# Reading an Antibody Interface on Thioredoxin, Round by Round

The target is a thioredoxin from Bacteroidota, and the sequence shown may be one domain of it. Thioredoxins are small proteins that reduce disulfide bonds in other proteins. The binder is an antibody Fv, a heavy and a light variable domain. Numbering is sequential along each chain as shown, not an antibody scheme.

Target sequence: MALELTDSNFKEEILDFEGISVVDFWAVWCGPCKMIGPIIQEIGEKYDQVKVGKLDVDNNPETAIEYGIRSIPTVLFLKNGEVVDRHVGTAPKTFFFEKVDSLLNS

Starting design: VH: EVKLLESGPGLVAPSESLSITCTISGFPFSEIQVSWIRQPPGKGLEWLGVILSDGLKFFNSLFKSRLSITRDNSKSQVFLEMDSLQTDDTAMYYCAKLDDNWVPDYWGQGTSVTVSS VL: EIVMTQSPKFMSTSIGDRVNITCKATQNVGTMVTWYQQKPGQSPQALIFLASNRLTGVPARFTGSGSGTDFTLTINNVKSEDLADYFCLQQYDAPVTFGSGTKLEIK

Both the structures and the binding outcomes here are computer estimates; nothing has been measured in a laboratory.

In the starting model, the heavy chain covers the target's T94–K99 helical stretch and the loop before it. Heavy L52 and F58 lie against F95, and F58 also meets T94 and E98. Heavy D54 forms a salt bridge with K99 but sits near D85, which is also negative. Heavy W102 covers A91, P92 and F95, while the side chain of heavy N101 hydrogen-bonds to T90. The light chain takes the other side: T31 and M32 touch M35, L50 meets P32, Y92 rests on I39 and K93, and D93 and A94 hold T94.

Each round mutates the best design so far and is compared with it.

## Heavy CDR-H2 and Light CDR-L3

Q: Round 1 makes L52R + D54H in heavy CDR-H2. L52 rests on the target's F95, and D54 pairs with K99 while facing the like charge of D85. What happens to predicted affinity?

A: It decreases sharply, and the starting design remains the best so far. The model gives no trustworthy placement for R52 or H54, so their new contacts can't be read. Together the mutations replace an apolar side chain beside F95 and remove the negative charge opposite K99, which probably hurts, but this round can't divide the blame.

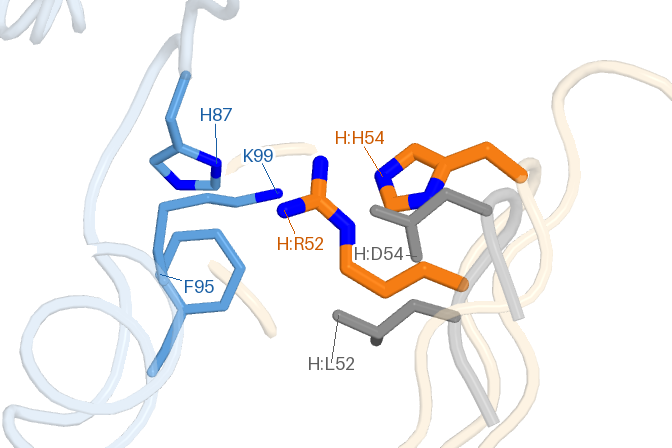
Close-up of heavy L52R and D54H, old side chains gray, new ones orange, and the target's H87, F95 and K99 blue. Throughout, dashed lines are the polar contacts of just the one model drawn; the description keeps to bonds found in a majority of the models.

Q: Round 2 makes Q91L in light CDR-L3. Q91 has only glancing contact with the target's A91 and P92. Does an apolar side chain matter here?

A: This version is predicted to bind more tightly and becomes the best design so far, so light L91 is carried forward. L91 has the same glancing contacts as before, while light Y92 now also reaches M35. Leucine probably suits the apolar surroundings better than polar glutamine, though the direct contacts hardly show it.

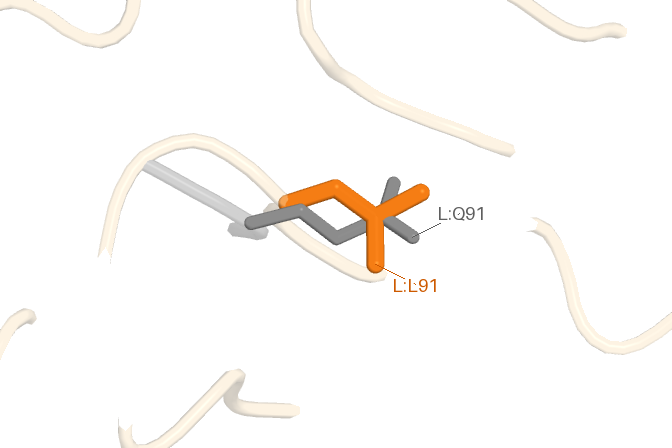
Close-up of light Q91L, with no target residue close enough to be drawn.

## Heavy CDR-H3 and the Salt Bridge

Q: Round 3 combines heavy D100Y with light G30I. The backbone of heavy D100 hydrogen-bonds to the target's H87, and light G30 just grazes M35. How does the pair fare?

A: It is predicted to bind more weakly, and neither mutation is kept. Y100 only skims H87, V88, G89 and T90, without the hydrogen bond. I30 does settle against M35, as does light T31, and light Y92 gains K93 but gives up M35. Light D93 also loses its hydrogen bond to the backbone of T94. Fewer polar ties may explain the result, but the two mutations aren't separated.

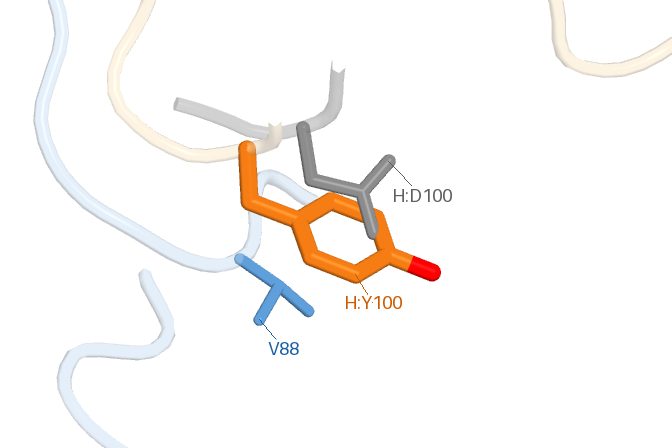
Close-up of heavy D100Y, with the target's V88 drawn.

Q: Round 4 makes W102Y in heavy CDR-H3. W102 lies over the target's A91, P92 and F95. Can another aromatic side chain do its work?

A: Not according to the model: predicted affinity decreases by a large margin, and W102 stays. Y102 still meets all three residues and adds H87, while heavy V50 reaches F95 and heavy L56 reaches E98. The contact list therefore doesn't show the loss. A likely reason is that tyrosine is smaller and more polar than tryptophan, so it covers this apolar patch less well.

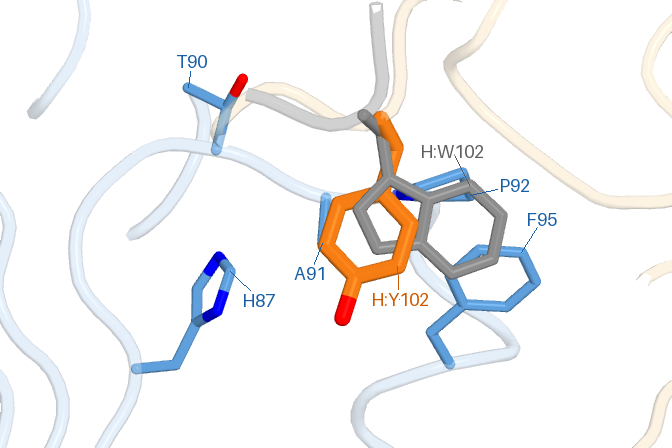
Close-up of heavy W102Y, with the target's H87, T90, A91, P92 and F95 drawn.

Q: Round 5 returns to heavy position 54 with D54N alone. D54 has its salt bridge with the target's K99 and its uneasy neighbor D85. Does removing the charge help or hurt?

A: The design is predicted to bind more weakly, so D54 is retained. N54 only grazes D85 and K99. Light A94 gains a backbone hydrogen bond to T94, and light Y92 loses M35. The likely reading is that attraction to K99 is worth more than relief from D85.

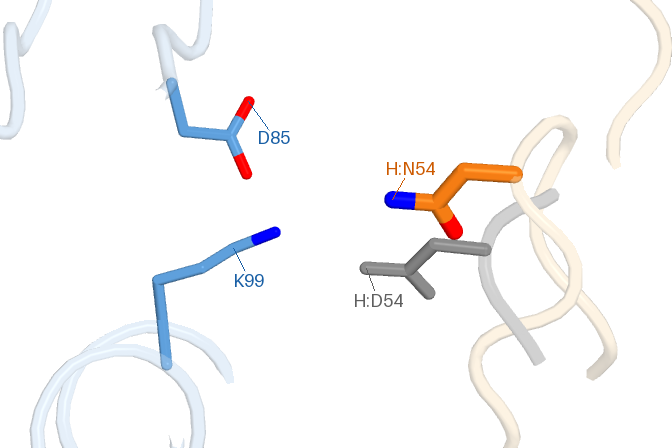
Close-up of heavy D54N, with the target's D85 and K99 drawn.

## Around the Target's T90–T94 Stretch

Q: Round 6 makes A94L in light CDR-L3. A94 sits against the target's T94. What does a longer apolar side chain do?

A: Predicted affinity increases, and the best design so far now carries light L91 and L94. L94 keeps T94 and adds P92. The extra apolar surface against proline is the probable source of the gain.

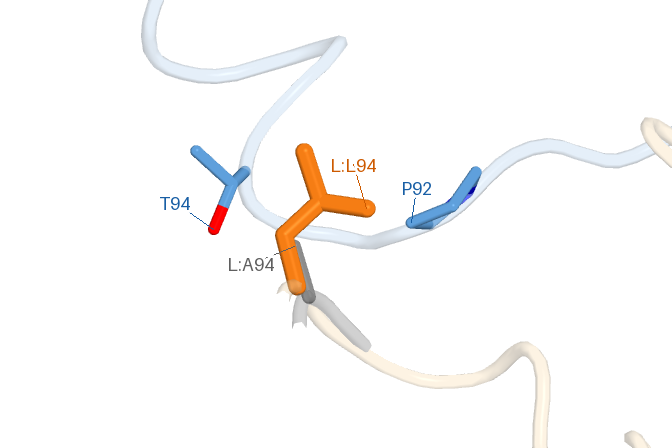
Close-up of light A94L, with the target's P92 and T94 drawn.

Q: Round 7 makes D100K in heavy CDR-H3, reversing the charge. The backbone of D100 hydrogen-bonds to the target's H87. Does the reversal matter?

A: Hardly: predicted affinity stays about the same, and D100 is kept. K100 brushes S71, H87, V88, G89 and T90, and the backbone hydrogen bond is gone. Losing that bond is therefore not clearly costly, and the contacts don't explain what offsets it.

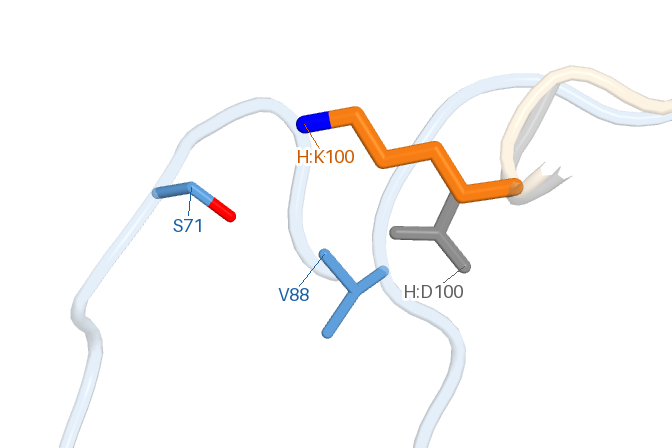
Close-up of heavy D100K, with the target's S71 and V88 drawn.

Q: Round 8 joins heavy F58L to light D93W. F58 covers the target's T94, F95 and E98, while D93 touches K93 and hydrogen-bonds to T94, including its backbone. What becomes of the complex?

A: It is predicted to bind far more weakly, and both mutations are dropped. The binder is also modelled in a different pose, with L58 against G31 and M35 and W93 against V88 and G89. Both original sets of contacts are lost, probably at a cost, but with the whole arrangement changed neither mutation can be singled out.

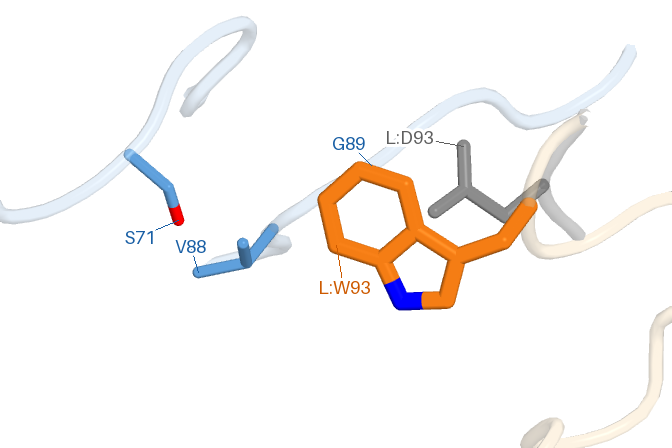
Close-up of light D93W, the old binder laid onto the new pose, with the target's S71, V88 and G89 drawn.

Q: Round 9 makes M32I + L94K in the light chain. M32 lies against the target's M35, T90 and A91, and L94 against P92 and T94. Can the light chain accept both?

A: Predicted affinity decreases sharply, and M32 and L94 remain. No reliable placement emerges for I32 or K94, so there are no new contacts to interpret. Putting a charge where leucine met proline is a plausible problem, but the share due to M32I is unknown.

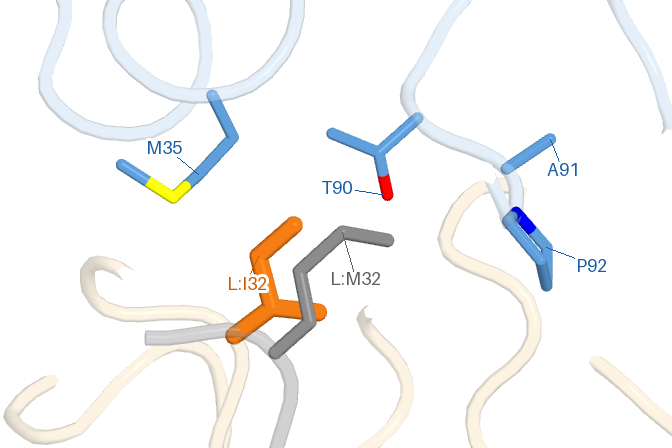
Close-up of light M32I, with the target's M35, T90, A91 and P92 drawn.

## Light CDR-L1 and Its Neighbors

Q: Round 10 makes T31S + M32L in light CDR-L1. T31 grazes the target's M35, and M32 covers M35, T90 and A91. Do these gentler swaps register?

A: Predicted affinity is essentially unchanged, and the best design so far stands. S31 still grazes M35, while L32 holds M35 and T90 but not A91. Leucine is apolar like methionine, which may be why the pair is tolerated.

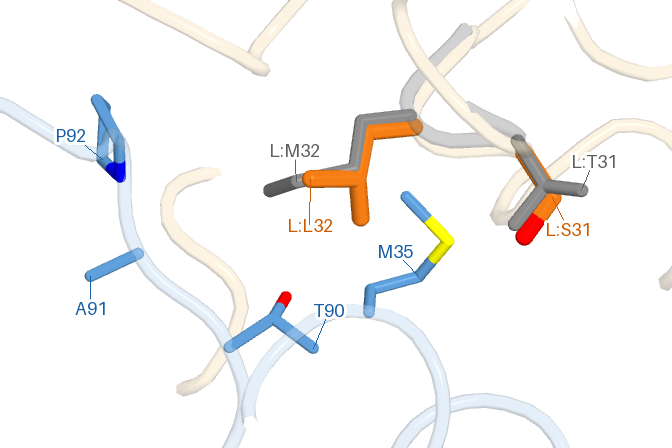
Close-up of light M32L and T31S, with the target's M35, T90, A91 and P92 drawn.

Q: Round 11 makes L91A in light CDR-L3, trimming a side chain that has only glancing contact with the target's A91 and P92. Is its bulk needed?

A: The trimmed design is predicted to bind more weakly, so light L91 stays. The glancing contacts persist, and the backbone of heavy N101 gains a hydrogen bond to T90. Alanine is apolar too, so the missing size is the likelier cause.

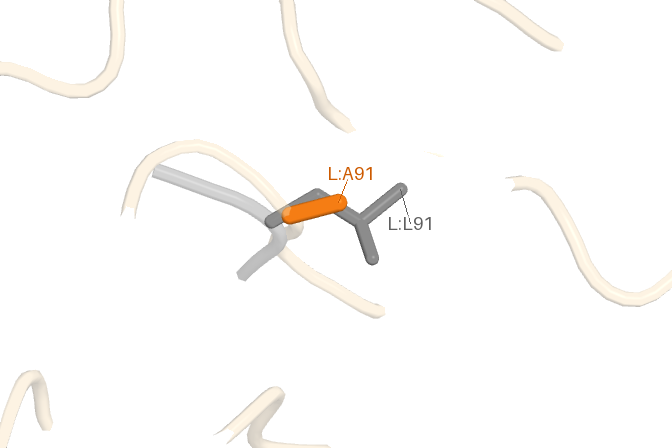
Close-up of light L91A, with no target residue close enough to be drawn.

Q: Round 12 makes M32Y in light CDR-L1, where M32 covers the target's M35, T90 and A91. Does an aromatic side chain suit this spot?

A: Predicted affinity decreases, and M32 is kept. Y32 meets M35 and T90 but not A91, and the backbone of heavy N101 again bonds to T90. Those are the residues L32 touched, so contacts alone don't explain the drop; tyrosine's bulk and polar group may fit less well.

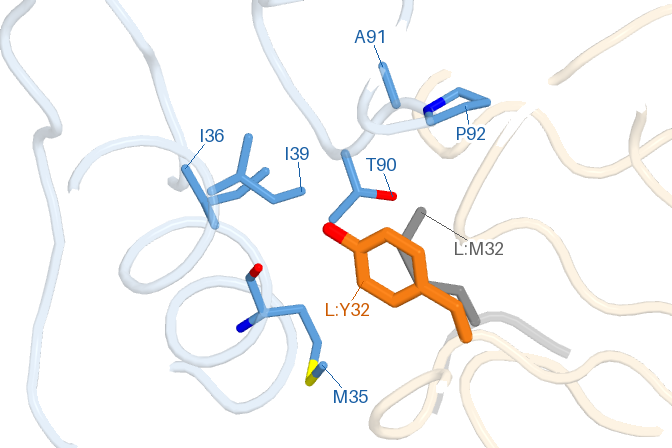
Close-up of light M32Y, with the target's M35, I36, I39, T90, A91 and P92 drawn.

Q: Round 13 makes V96L in light CDR-L3. V96 just reaches the target's P92. Does a slightly larger apolar residue gain anything?

A: There is no real change in predicted affinity, and V96 remains. L96 also just reaches P92, and one apolar residue replacing another at such a marginal contact would be expected to matter little.

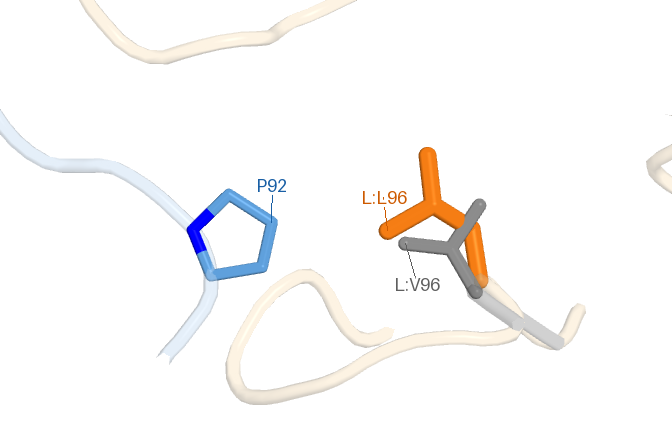
Close-up of light V96L, with the target's P92 drawn.

Q: Round 14 makes T31G + M32L in light CDR-L1. T31 grazes the target's M35, and M32 covers M35, T90 and A91. How does glycine compare with the earlier serine?

A: The pair is predicted to bind more tightly and becomes the best design so far, adding light G31 and L32 to L91 and L94. G31 grazes M35, L32 meets M35 and T90, and light L50 now reaches M35, though light D93 leaves K93. Serine with the same L32 made no difference, which points toward glycine; its small size may let neighbors settle. T31G alone is untested.

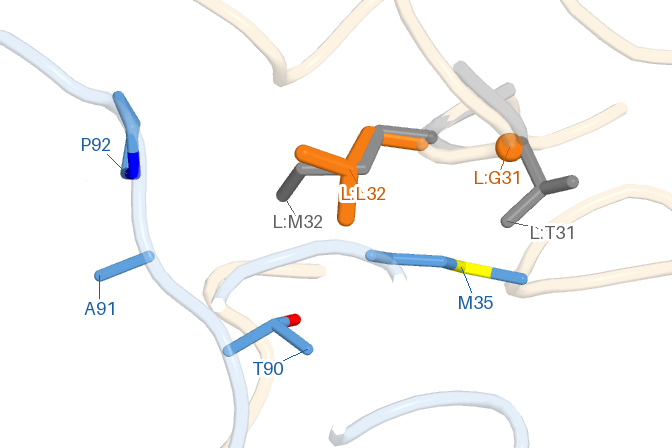
Close-up of light M32L and T31G, with the target's M35, T90, A91 and P92 drawn.

## Heavy CDR-H1 and the Light Chain's Y92

Q: Round 15 makes Q33S in heavy CDR-H1. Q33 has no lasting contact with the target. Can such a position still matter?

A: Predicted affinity is about the same, and Q33 stays. S33 makes no lasting contact either. Elsewhere, heavy N101 settles on T90 and light D93 on K93, while heavy D54 is no longer close to D85 and the backbone bond from heavy D100 to H87 disappears. These shifts point to no clear cause or benefit.

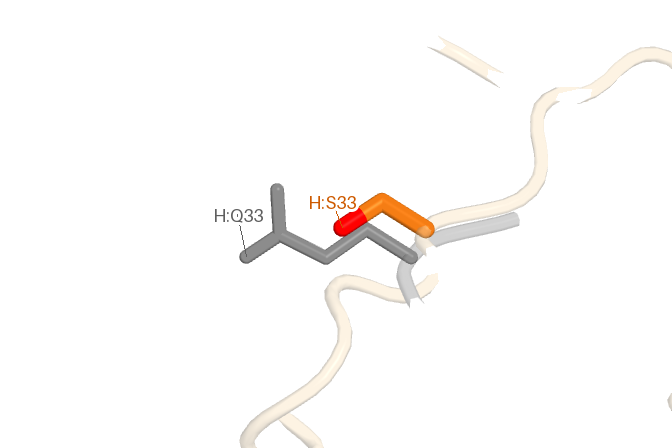
Close-up of heavy Q33S, with no target residue close enough to be drawn.

Q: Round 16 makes Y92K in light CDR-L3. The side chain of Y92 lies on the target's I39 and K93, and its backbone pairs with that of K93. Will lysine serve?

A: The mutated design is predicted to bind more weakly, so Y92 is kept. K92 holds I39 and the backbone pairing but no longer covers K93, which light D93 now touches. Two positive charges near each other, and the loss of the aromatic ring, probably account for the drop.

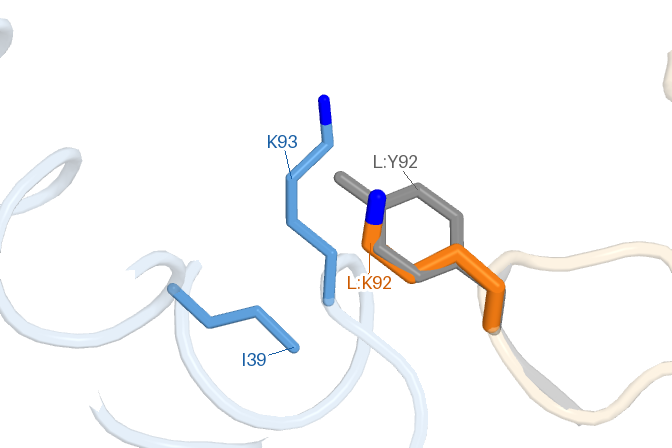
Close-up of light Y92K, with the target's I39 and K93 drawn.

## What This Target Wants from a Binder

The overall best is the design from round 14. It differs from the start by light T31G, M32L, Q91L and A94L, and is predicted to bind far more tightly.

Final design: VH: EVKLLESGPGLVAPSESLSITCTISGFPFSEIQVSWIRQPPGKGLEWLGVILSDGLKFFNSLFKSRLSITRDNSKSQVFLEMDSLQTDDTAMYYCAKLDDNWVPDYWGQGTSVTVSS VL: EIVMTQSPKFMSTSIGDRVNITCKATQNVGGLVTWYQQKPGQSPQALIFLASNRLTGVPARFTGSGSGTDFTLTINNVKSEDLADYFCLQLYDLPVTFGSGTKLEIK

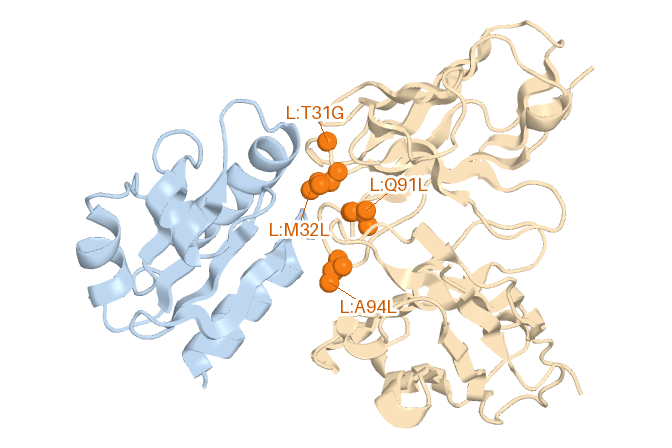
The whole final complex, target pale blue and binder pale orange, with the side chains that differ from the start as orange spheres.

The predictions favor an apolar center with well-placed charges around it. On the heavy chain, W102 is the clearest anchor: over the target's A91, P92 and F95, even tyrosine is a poor substitute. Position 54 wants a negative charge for K99, since asparagine alone weakens the prediction. L52 and F58 supply apolar contact with F95, but each was mutated only alongside another residue, so their individual worth is unproven. Position 100 tolerates lysine, and position 33 tolerates serine.

On the light chain, position 91 favors leucine over both glutamine and alanine, and position 94 favors leucine over alanine. Lysine at 94 looks risky, though it was tried only with M32I. Position 32 accepts methionine or leucine against M35 and T90, while tyrosine does worse. Glycine at 31 looks favorable beside L32. Y92 should stay aromatic rather than become positive next to K93, and D93 is best left to hold T94, with the caution that D93W was never tested alone.

What to avoid, then, is positive charge beside K93 or K99, and shrinking the apolar side chains that cover A91, P92 and F95.